Researcher: The target is a flavin reductase family protein from Rhodococcus sp. D2-41: MDTPMVVVTAASGGTAAGCLVEFSAQVSMDPLRYLVAISPANATFRVACAADRIAVHTLGRDQLALARLFGEHTGDEIDKFDHCAWSRVGGVPVLDAAPSWFVGRVLQQWPLGDHVGFLLGFLRGSVDGASVGGSAAALTSSGVEGLSAGHDA

The starting nanobody, numbered sequentially along its chain, is: QVQLVESGGGLVQPGGSLRLSCAASGFTSSINNFAWFRQAPGKEREGVSWLSIQINFTTYVDSVKDRFTISRHNANNTVYLQMNMLKPEDTAIYYCAASDLGRFTLRSSNYDYWGQGTQVTVSS

In silico complex, binder last:
Amino acid sequence: MDTPMVVVTAASGGTAAGCLVEFSAQVSMDPLRYLVAISPANATFRVACAADRIAVHTLGRDQLALARLFGEHTGDEIDKFDHCAWSRVGGVPVLDAAPSWFVGRVLQQWPLGDHVGFLLGFLRGSVDGASVGGSAAALTSSGVEGLSAGHDA
Amino acid sequence: QVQLVESGGGLVQPGGSLRLSCAASGFTSSINNFAWFRQAPGKEREGVSWLSIQINFTTYVDSVKDRFTISRHNANNTVYLQMNMLKPEDTAIYYCAASDLGRFTLRSSNYDYWGQGTQVTVSS
Repeated sequence: MDTPMVVVTAASGGTAAGCLVEFSAQVSMDPLRYLVAISPANATFRVACAADRIAVHTLGRDQLALARLFGEHTGDEIDKFDHCAWSRVGGVPVLDAAPSWFVGRVLQQWPLGDHVGFLLGFLRGSVDGASVGGSAAALTSSGVEGLSAGHDA
Repeated sequence: QVQLVESGGGLVQPGGSLRLSCAASGFTSSINNFAWFRQAPGKEREGVSWLSIQINFTTYVDSVKDRFTISRHNANNTVYLQMNMLKPEDTAIYYCAASDLGRFTLRSSNYDYWGQGTQVTVSS
């Protein structure tokens, strides 16, 4: 399956966590909804549940090092946030290098097998550095397609 | 009305065990989350253990991992906390809490239903 590289991040109680996710999609245009799947074995899962909000980042093909940081050695002693630049947006860590991201509120969860689906309501985001506020049209426009398609096509 | 009633607290020596029970009644919709919180004298209330029915998941605060086990009896809507290898620092009032949110949550402010609490005292 050839899907975009997507990283989710969350923070609670002074702890930040993040991981690469294999399964995610926009699942509603109005209201704008996004679904991400997170393994309960991943440290990010517990932090995301405590935080109630998570950030979703789509990374370009030229960002493999950042994707590896969040995908490799999940659960290792390495603090991933010491190895990348990030900023807090609404209490949620957002990766500075990500060309596109949004912060979502966790609305619902479902068991999907070995992953749990997190349904996210859109709060705010950025496409190529331009801020995007709550608009379903802005998130489902070419900006969202750019998030999913990668940057070299 | 929703009621949560804790039982099983008491006095125990270090290294001992207790099993707390929380009987839930009066719910008209599915309760999806149960949790145990505790408050020691002079300290803020802290989460101890959480159970999500909807995603079949449990977790614990680090200080009680491998000593405490949260479980649920499906037939009577009762949640348990088995507490083993008890230490004096486990001394607290233990509260059962529940949430009907459709998502798992660890945050105490997302729990709308609370029991009265049961005292656990571990004396050296």

Modeller: All structures and outcomes here are computed rather than measured, and real binding may differ.

Researcher: The first step changes the binder's phenylalanine 104 to proline and leucine 106 to glutamine, both in CDR3. Phe104 touches the target's Cys49 and hydrogen-bonds through its backbone to Gln109, while Leu106 lies against Arg46 and Ala50. Does affinity go up or down?

Modeller: Down, by prediction, with no reliable placement on the target. Proline lacks a backbone NH and may disrupt the link to Gln109, though either substitution could be responsible.

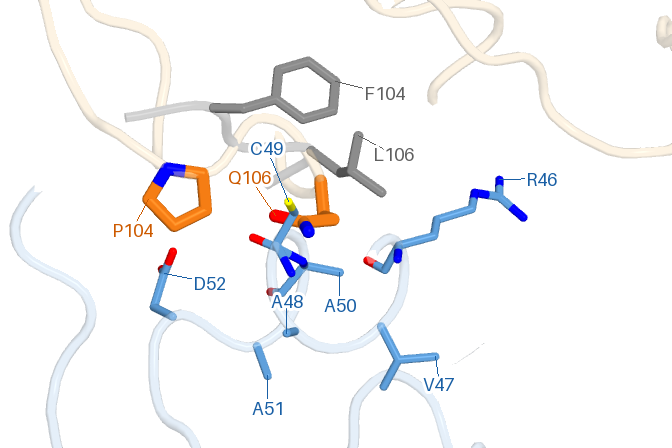
Phenylalanine 104 to proline and leucine 106 to glutamine, overlaid on the earlier pose, with old side chains gray, new ones orange and target residues, including Arg46, Cys49 and Ala50, blue. Dashes in these pictures mark polar contacts in a single prediction; the text follows the consensus of the predictions, so the two can differ.

Researcher: Neither Asp100 nor Ser108 in CDR3 makes lasting target contact. Would aspartate 100 to asparagine with serine 108 to proline bind less well than the baseline?

Modeller: No, about as well in the model. Both stay off the target. The binder's Thr59 gains a hydrogen bond to Arg46, without evident benefit.

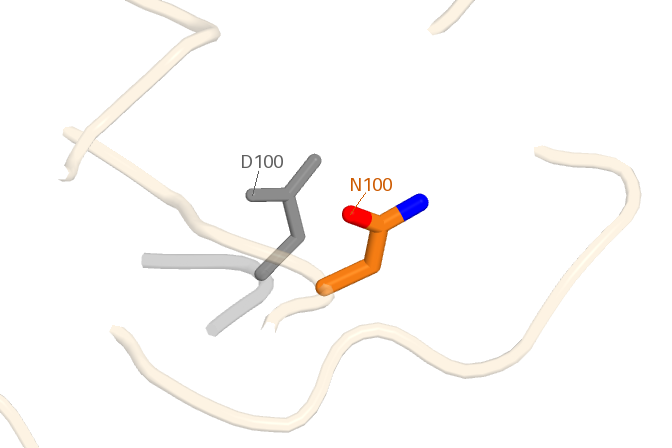
Aspartate 100 to asparagine, with no target residue close enough to draw.

Researcher: Does phenylalanine 104 to tryptophan, replacing the ring beside the target's Cys49, outperform the baseline?

Modeller: No, it is predicted to underperform, and its position is uncertain. The larger ring may not fit between the target's helix and strand.

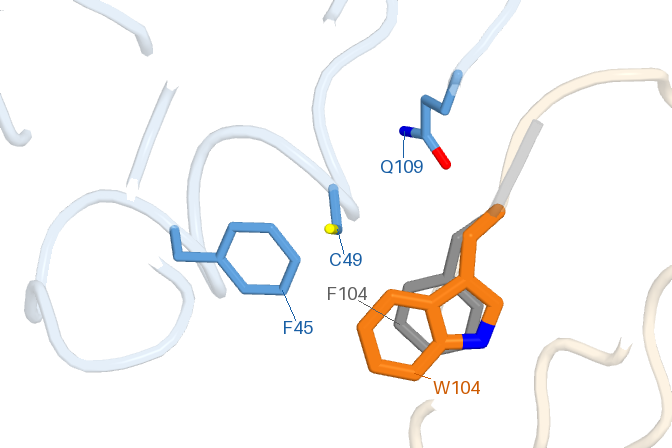
Phenylalanine 104 to tryptophan, with the target's Phe45, Cys49 and Gln109.

Researcher: The binder's Arg103 forms a salt bridge with Asp52, hydrogen-bonds to Val106's backbone and lies along Val106, Gln108 and Gln109. Tell me plainly whether arginine 103 to isoleucine helps or harms, together with phenylalanine 104 to tyrosine beside Cys49.

Modeller: The pair greatly harms predicted binding, leaving no dependable pose. Isoleucine cannot form a salt bridge and tyrosine adds a hydroxyl to accommodate, but their effects can't be separated.

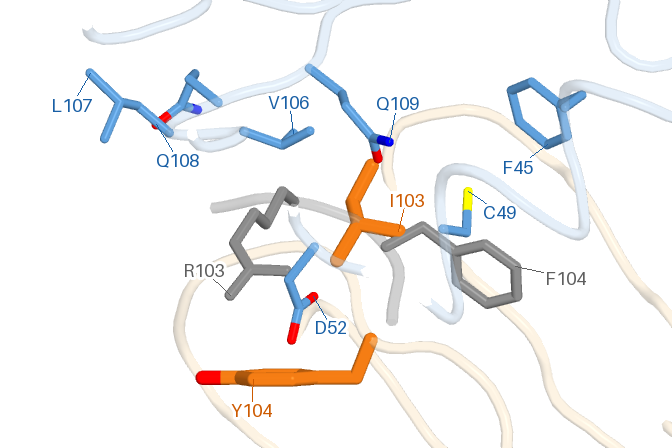
Arginine 103 to isoleucine and phenylalanine 104 to tyrosine, overlaid on the earlier pose near the target's Cys49, Asp52 and Gln109.

Researcher: Phe57 in CDR2 touches the target's Pro40 and Phe45. Arg107 in CDR3 pairs with Asp52 and hydrogen-bonds to Ala50's backbone. Which way do phenylalanine 57 to tyrosine and arginine 107 to phenylalanine push affinity?

Modeller: Neither direction, the prediction suggests. Tyr57 keeps the same partners, while Phe107 rests against Ala50 without the polar bonds. This salt bridge seems dispensable, perhaps because Arg103 also engages Asp52.

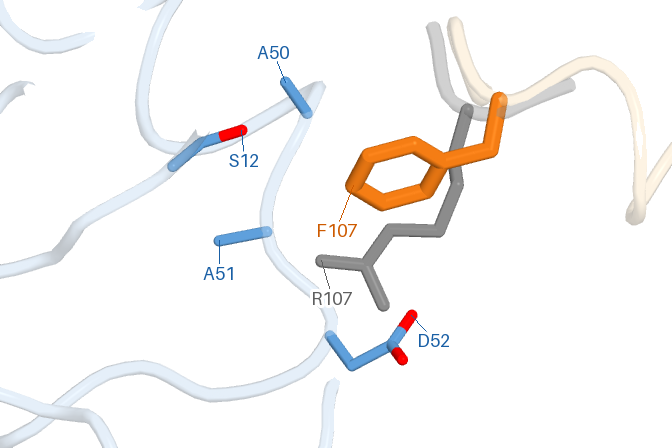
Arginine 107 to phenylalanine, with the target's Ala50, Ala51 and Asp52.

Researcher: Asn110 in CDR3 hydrogen-bonds to the target's Asp52. Would asparagine 110 to serine weaken binding?

Modeller: No, it is expected to bind about as well. The shorter serine loses the bond, which apparently contributes little.

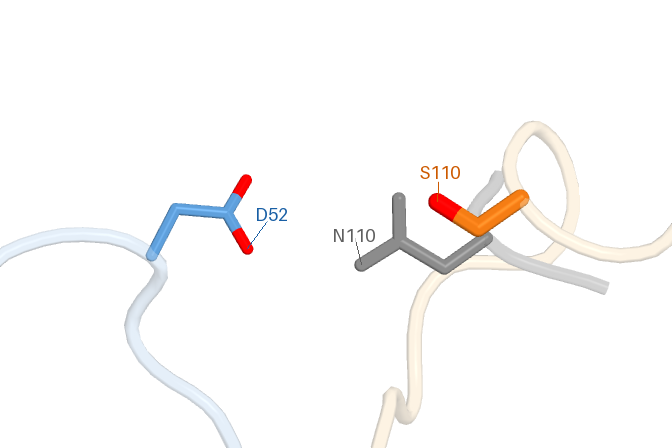
Asparagine 110 to serine, with the target's Asp52.

Researcher: Ile55 in CDR2 nestles among the target's Phe45, Gln109, Trp110, Pro111 and Val116. Does isoleucine 55 to leucine outperform the baseline?

Modeller: Yes, it is predicted to, and it becomes the new baseline. Leu55 retains only Val116, the binder's Gln54 gains contact with Pro111, and Leu106 leaves Arg46. These contacts don't readily explain the gain.

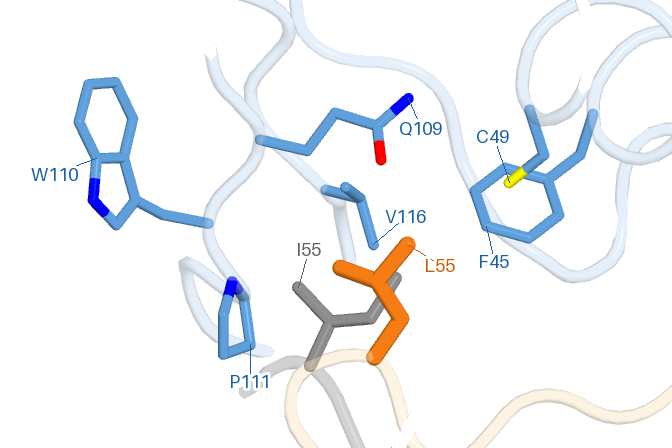
Isoleucine 55 to leucine, with the target's Phe45, Trp110, Pro111 and Val116.

Researcher: With Leu55 in place, Phe104 still meets the target's Cys49 and Gln109. Does phenylalanine 104 to threonine help or harm?

Modeller: It sharply harms modelled binding, and no trustworthy pose emerges. In this background, losing the ring may leave space poorly filled.

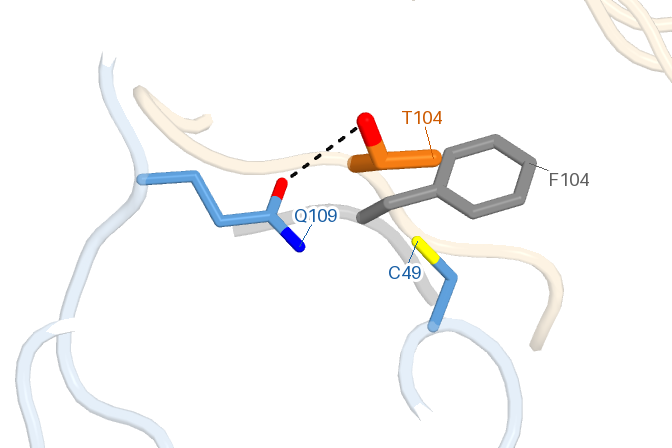
Phenylalanine 104 to threonine, with the target's Cys49 and Gln109.

Researcher: The binder's Gly102 shares a backbone hydrogen bond with Gln109, and Arg103 spans the target's strand to reach Asp52. What's your opinion of glycine 102 to tyrosine with arginine 103 to threonine: affinity up or down?

Modeller: Predicted affinity goes down. Both new residues touch Gln108, but that backbone bond and the salt bridge disappear. The binder's Gln54 leaves Pro111, while Leu106 regains Arg46 and bonds to Cys49's backbone. The gains apparently can't offset the lost polar anchors.

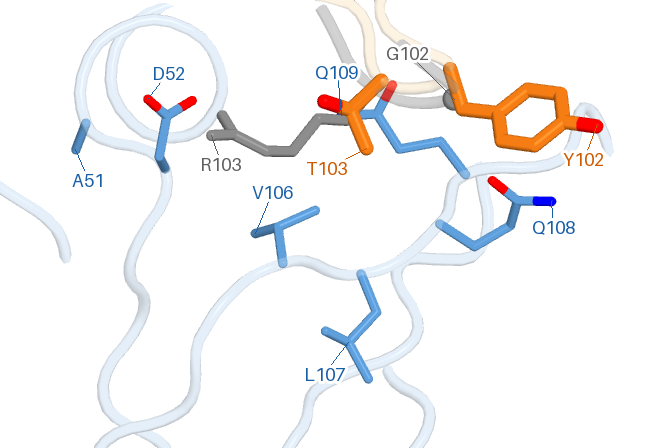
Glycine 102 to tyrosine and arginine 103 to threonine, with the target's Asp52, Val106, Gln108 and Gln109.

Researcher: Leu55 touches the target's Val116, and Gly102 bonds to Gln109. Would leucine 55 to phenylalanine with glycine 102 to aspartate bind less well?

Modeller: Yes, far less well by prediction, with no convincing placement. Both add bulk beside the target's strand, so crowding at either is plausible.

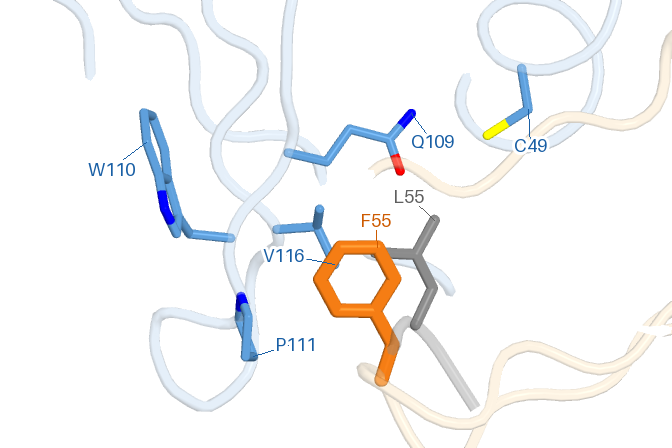
Leucine 55 to phenylalanine, with the target's Trp110, Pro111 and Val116.

Researcher: Gln54 in CDR2 touches the target's Pro111 and hydrogen-bonds to Gln109's backbone, while Phe104 adjoins Cys49. Does glutamine 54 to aspartate with phenylalanine 104 to arginine outperform the baseline?

Modeller: No, it is predicted to fall far short, and the pose is unresolved. Aspartate lacks glutamine's reach and hydrogen-bond donor, and arginine brings a long, charged chain near the target's Arg46. Either could matter.

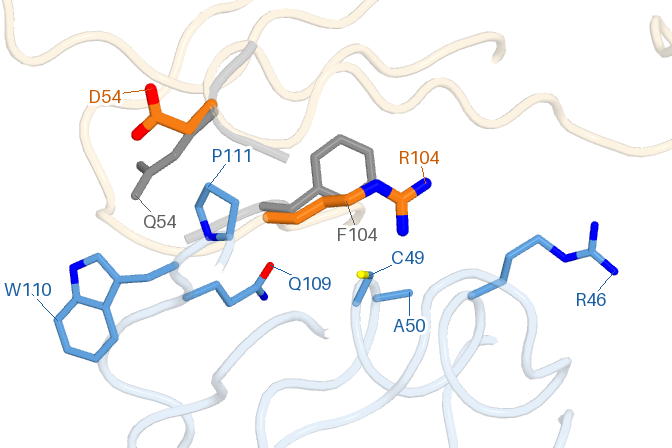
Glutamine 54 to aspartate and phenylalanine 104 to arginine, with the target's Arg46, Cys49, Gln109 and Pro111.

Researcher: Phe57 now rests against the target's Phe45 and Arg46, and Arg103 pairs with Asp52. Do phenylalanine 57 to methionine and arginine 103 to serine help or harm?

Modeller: They harm computed binding severely, and the binder has no credible position. An aromatic ring and a salt bridge go together, so neither loss can be singled out.

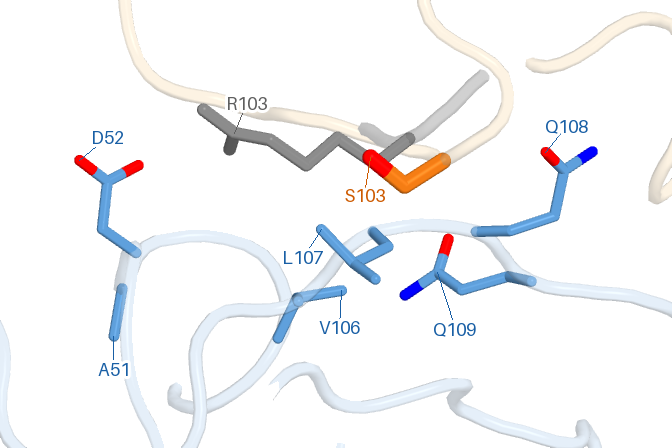
Arginine 103 to serine, with the target's Asp52, Val106, Gln108 and Gln109.

Researcher: Leu55 contacts the target's Val116, and Phe104 contacts Cys49 and Gln109. Does leucine 55 to isoleucine with phenylalanine 104 to threonine push affinity up or down?

Modeller: Far up, in the prediction, and this becomes the baseline. Ile55 meets Gln109, Trp110 and Val116, although Gln54 leaves Pro111. Thr104 touches Cys49 and Gln109, keeps the backbone bond, and adds side-chain hydrogen bonds to Cys49's backbone and to Gln109. Its hydroxyl appears to bridge the target's helix and strand.

The positions depend on each other. Leucine is favored at 55 alongside Phe104, yet Thr104 fares badly with leucine and very well with isoleucine. Perhaps isoleucine's shape lets the threonine seat properly.

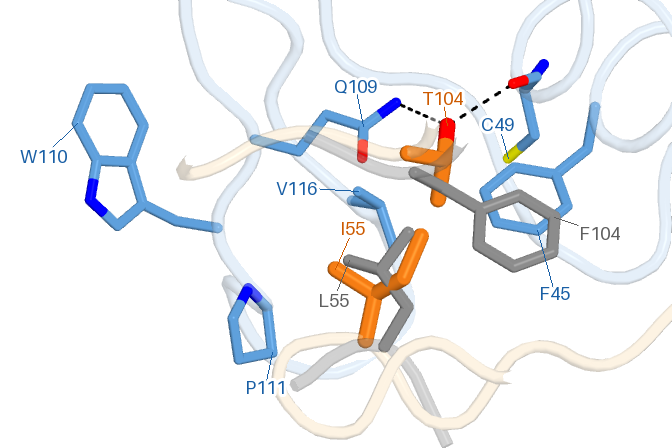
Leucine 55 to isoleucine and phenylalanine 104 to threonine, with the target's Cys49, Gln109, Trp110 and Val116.

Researcher: Here Phe57 touches the target's Phe45, Arg46 and Cys49. Would phenylalanine 57 to tyrosine bind less well?

Modeller: No, about as well, as modelled. Tyr57 loses Arg46 but keeps Phe45 and Cys49, so either ring seems to suit this helix.

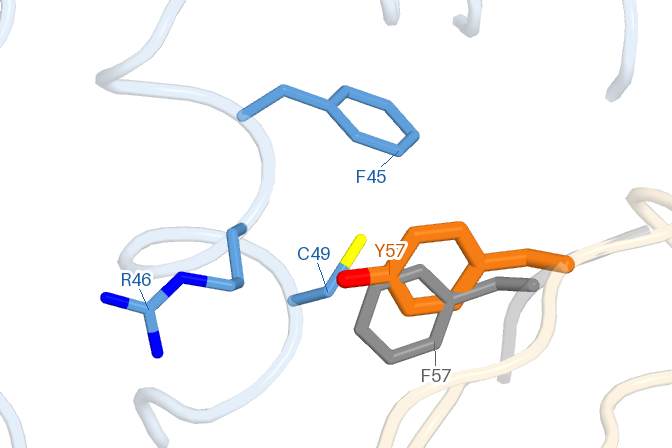
Phenylalanine 57 to tyrosine, with the target's Phe45, Arg46 and Cys49.

Researcher: Does phenylalanine 57 to tyrosine, on that same helix, outperform the baseline when combined with glycine 102 to proline, at the backbone bond to Gln109?

Modeller: No, the prediction has it underperforming. Tyr57 keeps only Phe45. Pro102 preserves the backbone bond and touches Gln108, but Thr104 loses its bond to Cys49 and its snug fit against Gln109. Since tyrosine alone changes little, proline is the likelier cause, perhaps by shifting the loop.

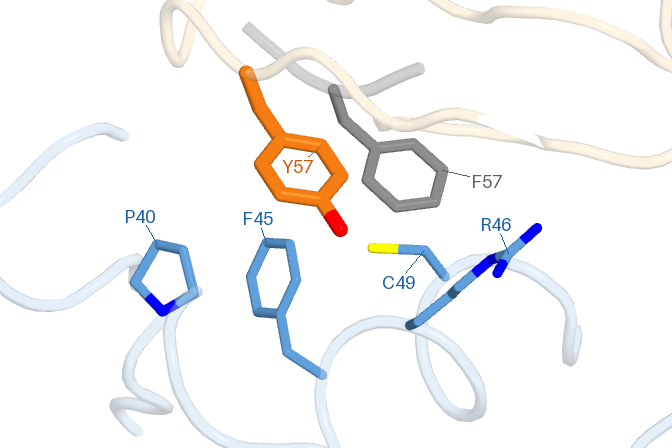
Phenylalanine 57 to tyrosine, with the target's Pro40, Phe45, Arg46 and Cys49.

Researcher: The baseline's Gly102 contacts the target only through that backbone bond. Does glycine 102 to aspartate alone help or harm?

Modeller: It greatly harms predicted binding. Asp102 keeps the bond and touches Gln108, while Thr104 suffers the same losses as with proline. A side chain here probably nudges the loop out of its best position.

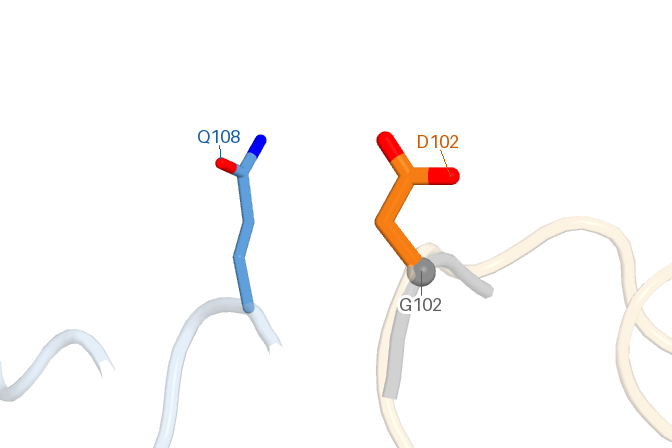
Glycine 102 to aspartate, with the target's Gln108.

Researcher: The binder's Leu106 now touches just Ala50. Does leucine 106 to glutamine move affinity up or down?

Modeller: Neither way, the model suggests. Gln106 also touches Ala50, so this contact seems not to require a hydrophobic residue. That points toward Pro104 as the trouble in the first step, although the background differs.

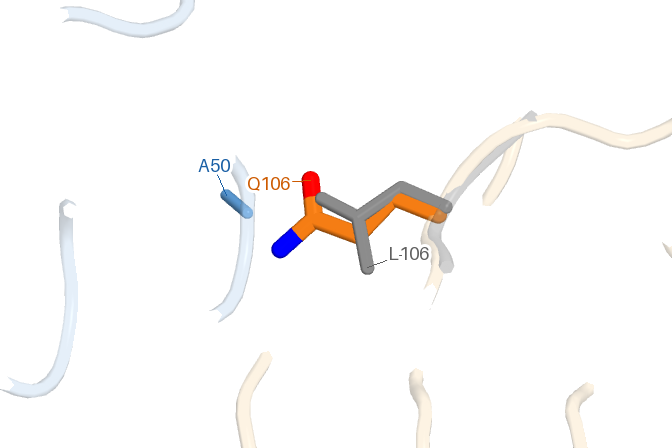
Leucine 106 to glutamine, with the target's Ala50.

Researcher: Asp112 in CDR3 has no persistent target contact. Would aspartate 112 to lysine bind less well?

Modeller: No, predicted binding is about the same. Lysine also stays clear of the target, which probably explains why reversing the charge matters little.

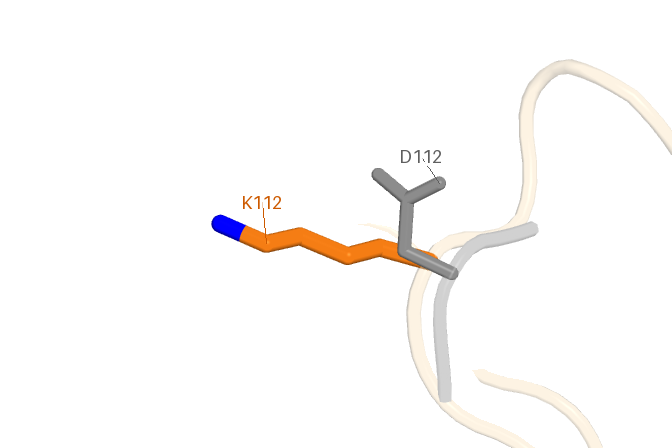
Aspartate 112 to lysine, with no target residue near enough to draw.

Researcher: Which design comes out best overall?

Modeller: The one with Ile55 and Thr104. Because isoleucine is restored, it differs from the start only by phenylalanine 104 to threonine. It is predicted to bind far better, with moderate confidence in the interface. Its sequence is: QVQLVESGGGLVQPGGSLRLSCAASGFTSSINNFAWFRQAPGKEREGVSWLSIQINFTTYVDSVKDRFTISRHNANNTVYLQMNMLKPEDTAIYYCAASDLGRTTLRSSNYDYWGQGTQVTVSS

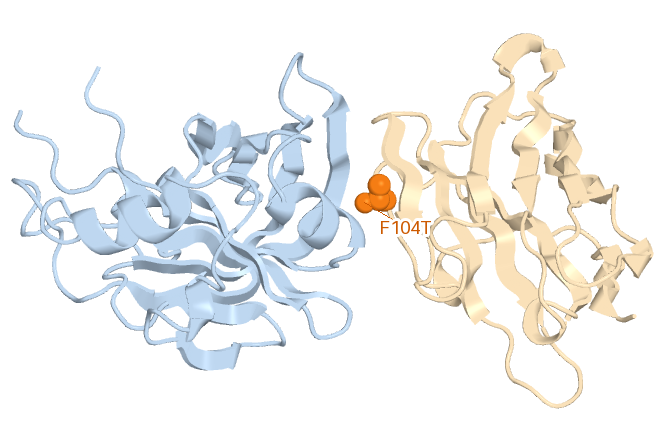
The final complex, with the target pale blue, the binder pale orange and the changed side chain, Thr104, as orange spheres.

Researcher: What does this target want from a binder?

Modeller: The predictions favor a CDR3 fitted closely between the target's Cys49 helix and Gln109 strand. That means glycine at binder position 102, leaving room for backbone pairing, and a small hydrogen-bonding threonine at 104, supported by isoleucine at 55 against Trp110 and Val116. They also favor arginine at 103, reaching along the strand to Asp52, though it is only ever replaced alongside another residue. In CDR2, Gln54 bonds to the strand's backbone, and either phenylalanine or tyrosine at 57 covers Phe45.

Binder positions 100, 106, 107, 108, 110 and 112 appear to tolerate the substitutions tried. The predictions argue against side chains at 102, removing Arg103, proline or anything larger than phenylalanine at 104, and pairing Thr104 with Leu55.